The target, a DUF6894 domain-containing protein from Rhizobium: MSIFYFKTEDLDTVSLGDNGYDFPDLMSAIHEAKRLLAEMALDGIPEQSGKRLSVEVSNAQRIPIAKLSLELTISYAQT

The starting design, a 67-residue minibinder: MKKRRITMEFAKELKVGRNTLRLEMEIPLPEEEYSESEIERIRREGAELFEDLFDVVEEVFLRRIKQ

Computed backbone of the complex, before any changes:
Amino acid sequence: MSIFYFKTEDLDTVSLGDNGYDFPDLMSAIHEAKRLLAEMALDGIPEQSGKRLSVEVSNAQRIPIAKLSLELTISYAQT
Amino acid sequence: MKKRRITMEFAKELKVGRNTLRLEMEIPLPEEEYSESEIERIRREGAELFEDLFDVVEEVFLRRIKQ
């Protein structure tokens, strides 16, 4: 078990991920990062603007070791 | 020697008339921190996630165009 930190970003809102979480290994922490990204992406789909999301995974020393980014852009024609 | 980074990129776009939908996903990984099988697993599962997310967003997009 190792401690990992997750910093999330949703448009202009940043969560610094001050709490560490135990996972068996790095791949397990990456799976959690994917789950967090999917949760944020599906949480309300914007009507006229996109989403810019990221999840950054850091090790126990708070060194970034992975980042997952997602950008959704929607433009509807004006009538 | 610098650590190399492999970046997995997924992108898909749909245009219907003057309406557009684009989804992009990026997974930069330090190549030396992951085995070859771990990289392939991340790539495969990332592609599946990306396609699932695009399908959901596409459905919403198309419904909004019909309104």
């Amino acid at each position: 078990m190792s401690i990992f930190y997750f910093k999330t970003e949703d448009l202009d809102t940043v969560s610094l991920g001050d709490n560490g979480y135990d996972f068996p290994d790095l791949m397990s922490a990456i799976h959690e990062a994917k789950r967090l990204l999917a949760e944020m992406a599906l949480d309300g789909i914007p009507e006229q603007s996109g989403k810019r999301l990221s999840v950054e995974v850091s090790n126990a020393q708070r060194i970034p070791i992975a980042k997952l980014s997602l950008e959704l852009t929607i433009s509807y024609a004006q009538t | 020697m610098k650590k190399r980074r492999i970046t997995m990129e997924f992108a898909k776009e749909l245009k219907v008339g003057r309406n557009t939908l684009r989804l992009e996903m990026e997974i930069p990984l330090p190549e030396e921190e992951y085995s070859e099988s771990e990289i392939e697993r991340i790539r495969r599962e990332g592609a599946e996630l990306f396609e699932d997310l695009f399908d959901v967003v596409e459905e919403v997009f198309l419904r909004r165009i019909k309104q």

The binder's second strand pairs with the target strand running from I65 to S75. A binder loop and helix cover the neighbouring surface, which includes target helix residues L26, M27, I30, H31, K34 and L42. All structures here are computed, and every effect on binding is a prediction rather than a measurement. Mutations are always in the binder, and each mutant is built on and compared with the baseline, the best design up to that point.

## Y34F/R64Y

Problem: Loop residue Y34 rests on target L26 and I30. Helix residue R64 touches target Y76 and forms a salt bridge with target E47. What does Y34F/R64Y do?

Solution: The modelled interface holds level, so the starting design remains the baseline. F34 touches target L26, while Y64 lies against target P46 and Y76 without the salt bridge. Both mutations could be neutral, or their effects could cancel.

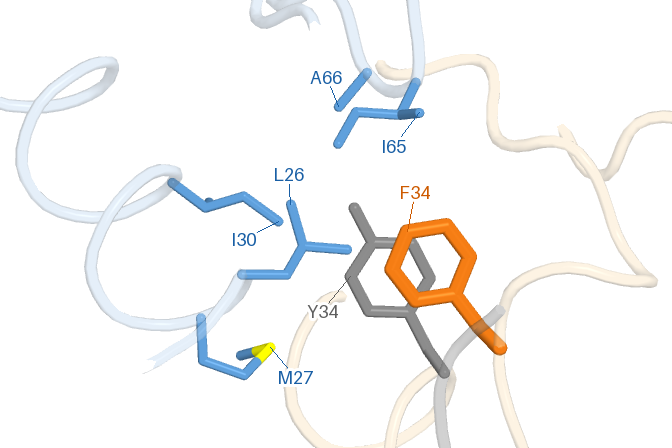
Y34F near target L26, M27 and I30, with the old side chain gray, the new one orange and target residues blue. In every panel, a dashed line is a polar contact in that particular model; the text goes by what most predictions agree on, which may be fewer bonds.

## R41K

Problem: Helix residue R41 leans on target M27 and hydrogen-bonds to target H31. Can lysine stand in through R41K?

Solution: The modelled interface deteriorates sharply, and no reliable pose emerges. Lysine keeps the charge, so the loss probably reflects arginine's longer reach or its flat, hydrogen-bonding tip.

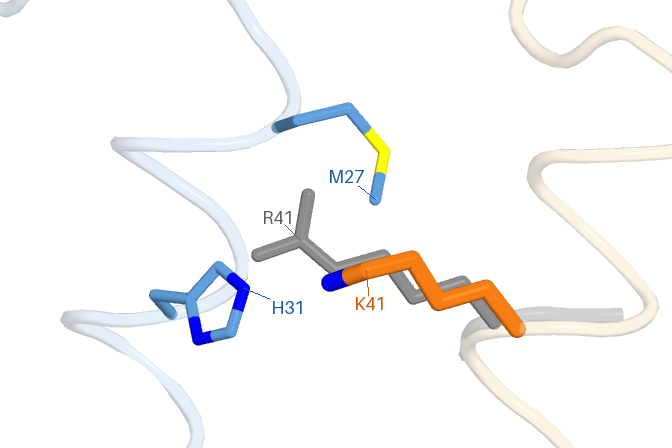
R41K, overlaid on the baseline pose, near target M27 and H31.

## V57Q

Problem: V57, in the helix, packs against target L72. What follows from V57Q?

Solution: A large deterioration of the modelled interface follows, with the binder's placement uncertain. Glutamine probably pushes a longer, polar side chain into a hydrophobic spot that offers its amide few partners.

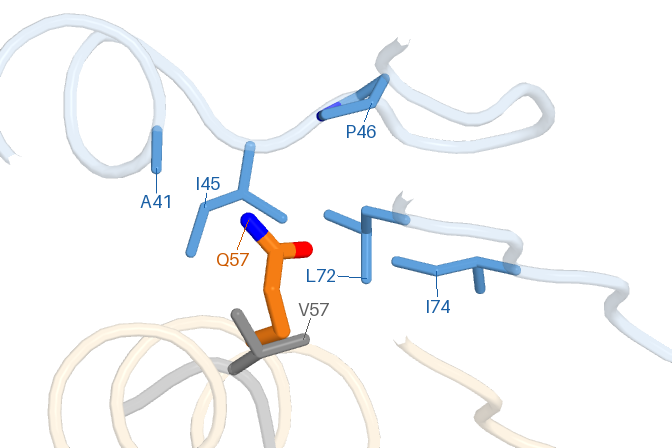
V57Q, superposed on the baseline pose, among target A41, I45, L72 and I74.

## E26S

Problem: Strand residue E26 shares a backbone hydrogen bond with target S69. How does E26S fare?

Solution: The modelled interface deteriorates, and the pose is no longer dependable. Serine could make the same backbone bond, so the contacts do not explain the loss.

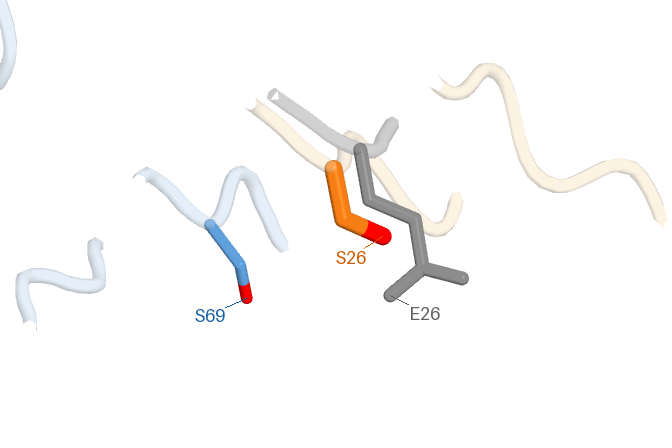
E26S, placed on the baseline pose, beside target S69.

## Y34F

Problem: Y34 sits against target L26 and I30. What does Y34F do alone?

Solution: The modelled interface improves, and this mutant becomes the baseline. F34 keeps both contacts and, in this model, also reaches target M27. A ring without a hydroxyl probably suits this nonpolar patch better. The result also suggests that R64Y offset a gain in the earlier pair.

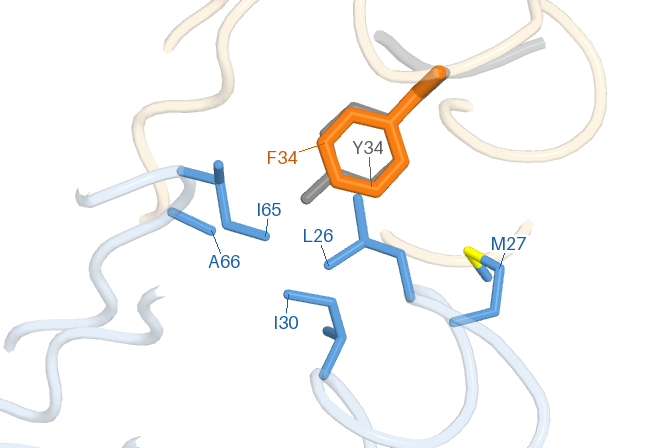
Y34F beside target L26, M27 and I30.

## F61L

Problem: Helix residue F61 lies against target I74 and Y76. What is the effect of F61L?

Solution: The modelled interface deteriorates. L61 only grazes target L72 and I74, and the pose shifts. Binder L53 gains target L37 and R64 forms a salt bridge with target E47, but N19, L23 and I27 each lose a contact along the paired strand. Leucine seems too small to fill the ring's space.

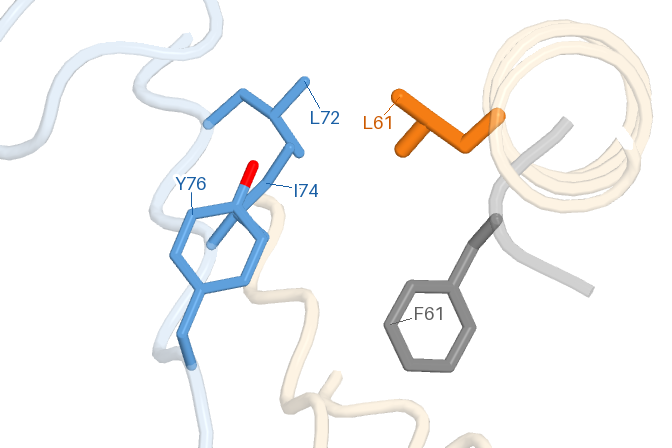
F61L near target L72, I74 and Y76.

## P30A

Problem: P30, at the end of the binder's pairing strand, touches target I65. What happens with P30A?

Solution: Here the modelled interface improves greatly, giving a new baseline. A30 still touches target I65 and now makes a backbone hydrogen bond with it. Binder P28 gains a backbone bond with target K67, L29 meets target A66 and E33 meets target I65, although M25 leaves target L37. Proline has no backbone NH to donate, so replacing it probably lets the strands pair further.

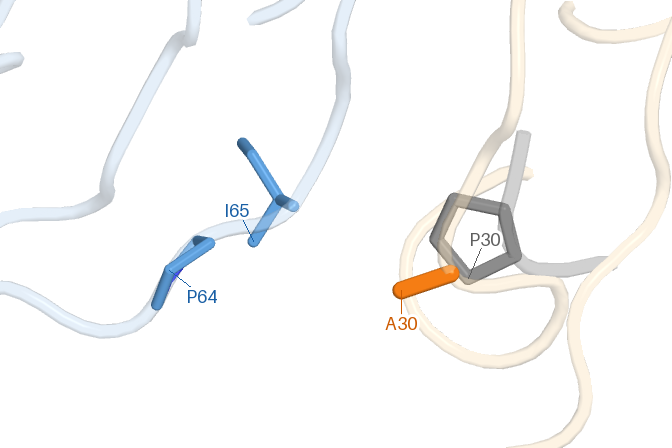
P30A next to target P64 and I65.

## I27M

Problem: Strand residue I27 packs against target L68. Does I27M make a difference?

Solution: The modelled interface is essentially unchanged, and I27 stays. Methionine touches the same leucine, suggesting that either hydrophobic shape serves.

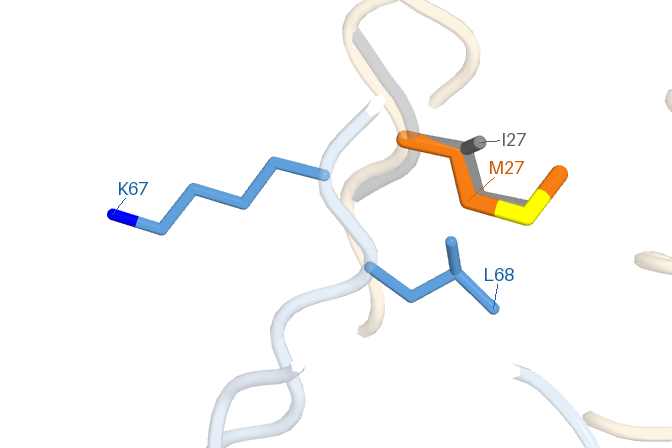
I27M beside target K67 and L68.

## E38F

Problem: Helix residue E38 rests against target M27. How does E38F perform?

Solution: The modelled interface deteriorates severely. F38 still touches target M27, but binder E45 loses its salt bridge with target K34. The bulky ring may disturb how the helix sits, although a single lost contact is an incomplete explanation.

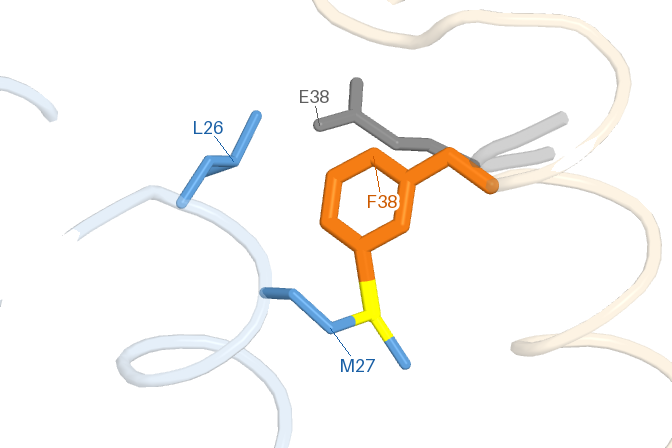
E38F near target L26 and M27.

## N19H/A30S

Problem: At opposite ends of the strand, N19 hydrogen-bonds to the backbone of target A77, and A30 bonds to and touches target I65. What does N19H/A30S yield?

Solution: The modelled interface comes out about even, and the baseline stands. The pose is different, however: H19 lies on target L72 and I74, and S30 has no consistent partner. The tie therefore says little about either mutation in the earlier pose.

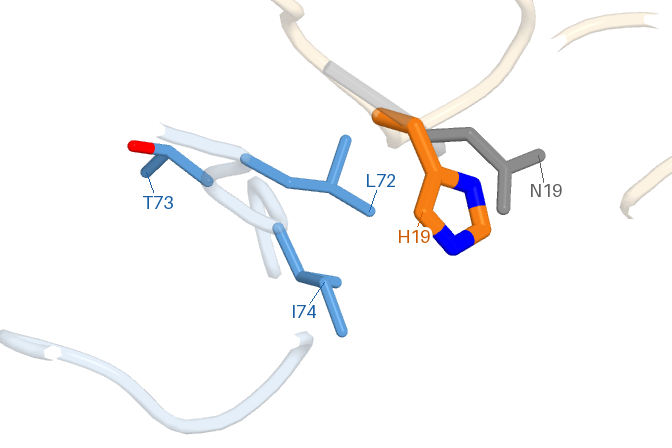
N19H near target L72, T73 and I74, with the old binder overlaid on the new pose.

## F34R

Problem: Loop residue F34 covers target L26 and I30. What comes of F34R?

Solution: The modelled interface deteriorates drastically, leaving no trustworthy pose. A flexible, charged side chain is probably a poor substitute for an aromatic ring on this hydrophobic patch.

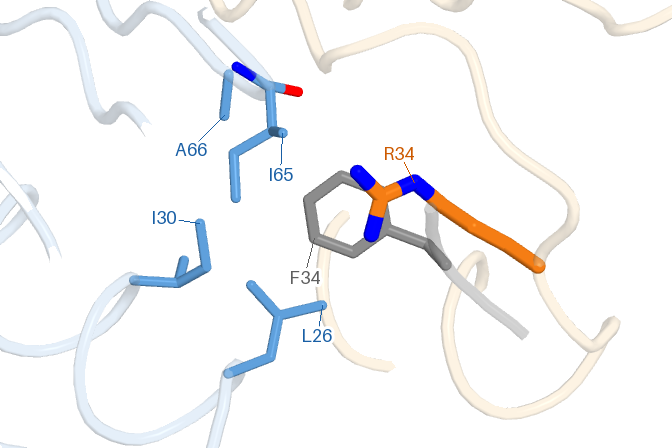
F34R, overlaid on the baseline pose, near target L26 and I30.

## L21P

Problem: Strand residue L21 contacts target I74. What does L21P do?

Solution: The modelled interface neither improves nor deteriorates appreciably, and L21 is kept. P21 just brushes target L72, T73 and I74. Binder R18 takes over bonding to target A77 from N19, which moves onto target I74, while L53 and V57 lose target L42 and L72 respectively. This end of the strand seems able to rearrange and compensate.

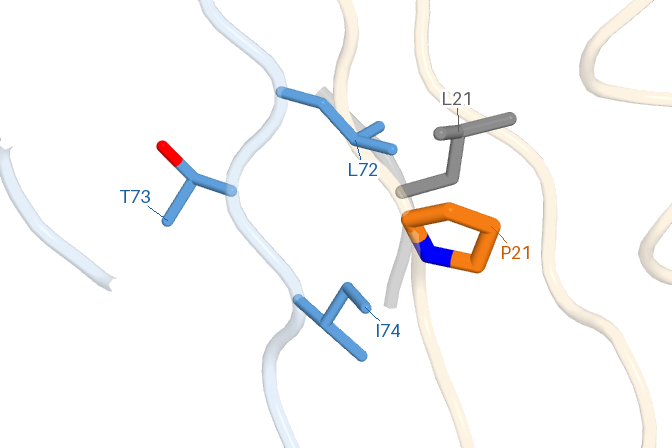
L21P alongside target L72, T73 and I74.

## V60E

Problem: Helix residue V60 touches target I45. How does V60E turn out?

Solution: The modelled interface stays much the same, as E60 goes without any lasting target contact. The valine's contribution is probably minor, but with nothing gained it remains in the baseline.

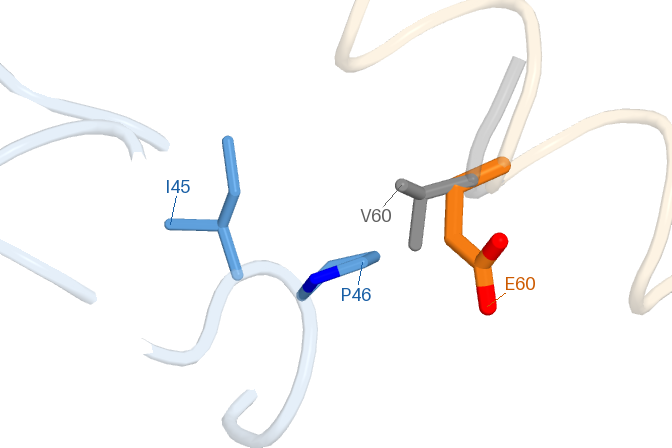
V60E near target I45 and P46.

## A30R/E45R

Problem: A30 pairs with and touches target I65. Helix residue E45 hydrogen-bonds to target H31 and forms a salt bridge with target K34. What is the result of A30R/E45R?

Solution: There is a steep deterioration in the modelled interface. R30 keeps the backbone bond and touches target I63 and I65, whereas R45 hardly reaches target K34. Placing a positive charge near that lysine is a plausible cause, but neither mutation is tested alone.

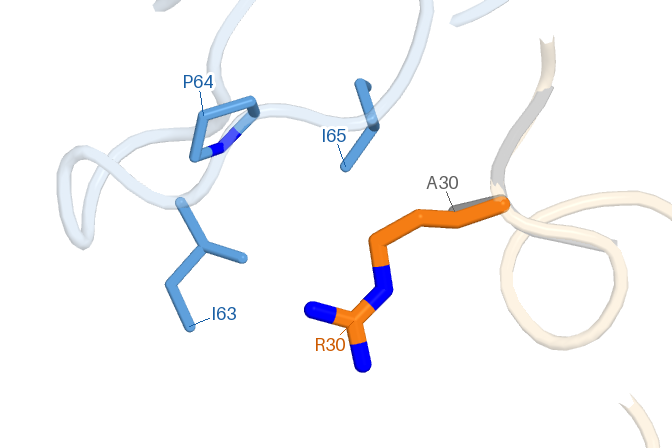
A30R beside target I63, P64 and I65.

## E26A/L29K

Problem: In the strand, E26 makes a backbone bond with target S69, and L29 packs against target A66. What does E26A/L29K bring?

Solution: The modelled interface deteriorates heavily. A26 keeps its bond, but K29 finds no stable contact. Binder P28 and A30 lose their backbone bonds, and E31 pairs with target I65 instead. New packing by M25 and P28 does not compensate. Losing the leucine may unsettle the pairing, though E26A could share the blame, given that E26S is harmful alone.

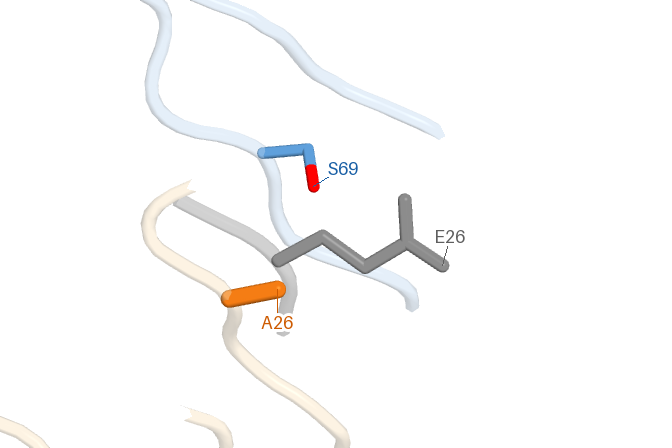
E26A opposite target S69.

## L29I

Problem: L29 rests on target A66. What about L29I?

Solution: Little changes in the modelled interface, so the leucine stays. I29 makes the same contact, consistent with a position that favors hydrophobic character over an exact shape.

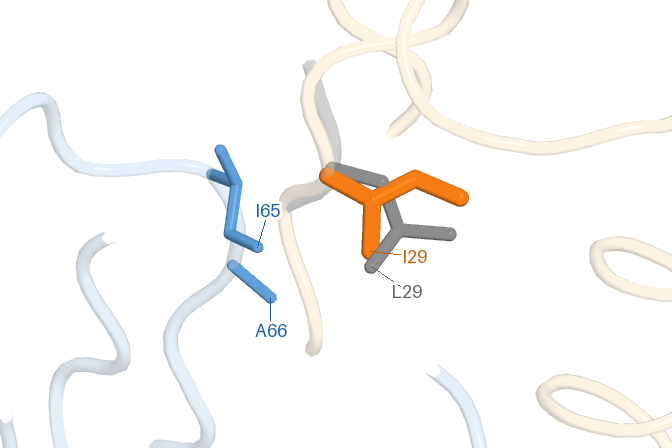
L29I near target I65 and A66.

## R22W/E45Q

Problem: Strand residue R22 pairs through its backbone with target T73, while E45 engages target H31 and K34. How does R22W/E45Q compare?

Solution: The modelled interface is about as good as before, and the baseline is retained. W22 preserves the backbone bond, and Q45 only skims target M27 and K34. Unless the tryptophan hides a loss, the salt bridge is dispensable. That would point to other causes for the E38F result, and perhaps to repulsion in A30R/E45R.

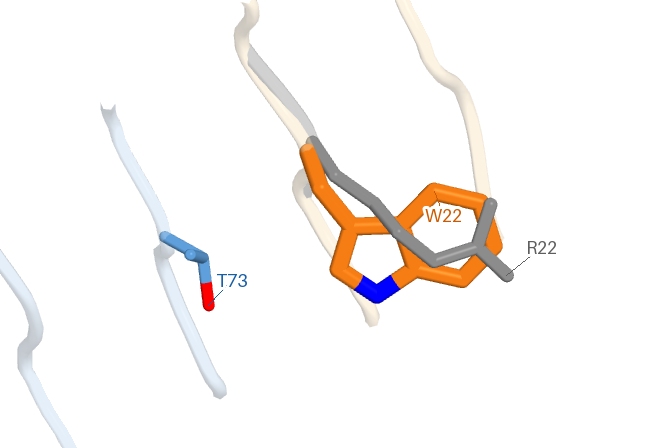
R22W opposite target T73.

## F34V/E38L

Problem: F34 lies on target L26 and I30, and nearby E38 on target M27. What does F34V/E38L do?

Solution: The modelled interface deteriorates by a wide margin, with no convincing pose. Valine may be too short to replace the ring, and leucine is another hydrophobic replacement for E38, like the harmful E38F. Either or both could be responsible.

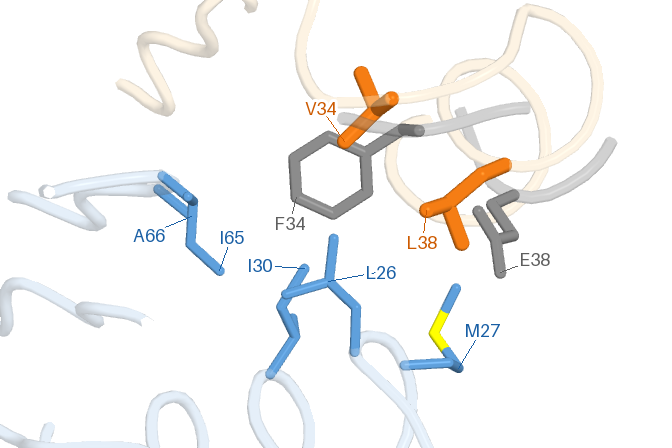
F34V/E38L, superposed on the baseline pose, near target L26, M27 and I30.

## P28V/L53Y

Problem: Strand residue P28 touches target K67 and makes a backbone bond with it. Helix residue L53 packs against target A41, L42 and L70. What is the outcome of P28V/L53Y?

Solution: The modelled interface improves, and both mutations enter the baseline. V28 keeps the backbone bond but not the packing. Y53 retains all three contacts and adds a hydrogen bond to the backbone of target A41, while binder V56 loses target L42. Valine favors strands, and tyrosine combines packing with a polar anchor, so either could supply the gain.

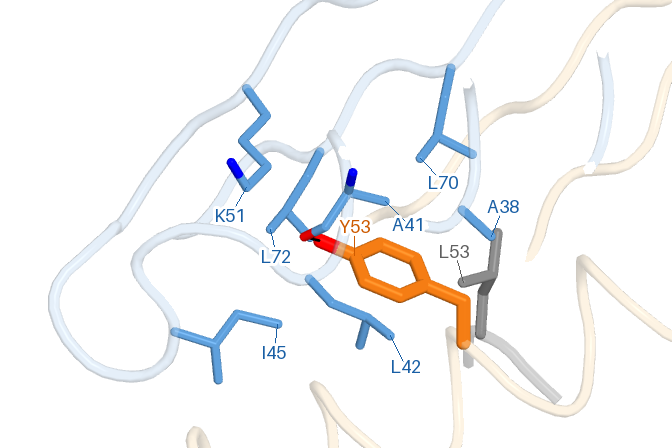
L53Y among target A38, A41, L42 and L70.

## What the target favors

The best design overall carries P28V/P30A/Y34F/L53Y: MKKRRITMEFAKELKVGRNTLRLEMEIVLAEEEFSESEIERIRREGAELFEDYFDVVEEVFLRRIKQ

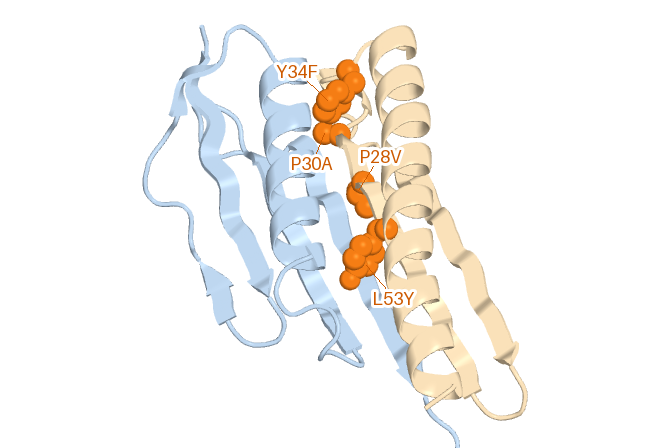
The final complex, with the target pale blue, the binder pale orange and side chains that differ from the start as orange spheres.

Its modelled interface is confidently placed and greatly improved over the start. The predictions favor extended strand pairing, with binder positions 20 to 30 bonding at alternate residues to target S75 through I65. Position 30 does much better with alanine than proline, probably because of the free backbone NH. Hydrophobic side chains at binder 27 and 29 suit target L68 and A66, with some freedom of shape.

Beside the strand, the predictions favor phenylalanine at binder 34 over target L26 and I30, a compact nonpolar residue at 57 against target L72, and an aromatic ring at 61 against target I74 and Y76. Tyrosine at 53 fits near target A41, although it is tested only together with valine at 28. Binder R41 and E38, both beside target M27, are best kept, as is E26, for reasons the contacts leave partly unclear. Positions 21 and 60 appear more forgiving.

The models argue against arginine at binder 34, glutamine at 57, leucine at 61, phenylalanine at 38, serine at 26 and even the conservative lysine at 41. On the weaker evidence of paired mutations, they also discourage lysine at binder 29 and a positive charge at 45, facing target K34.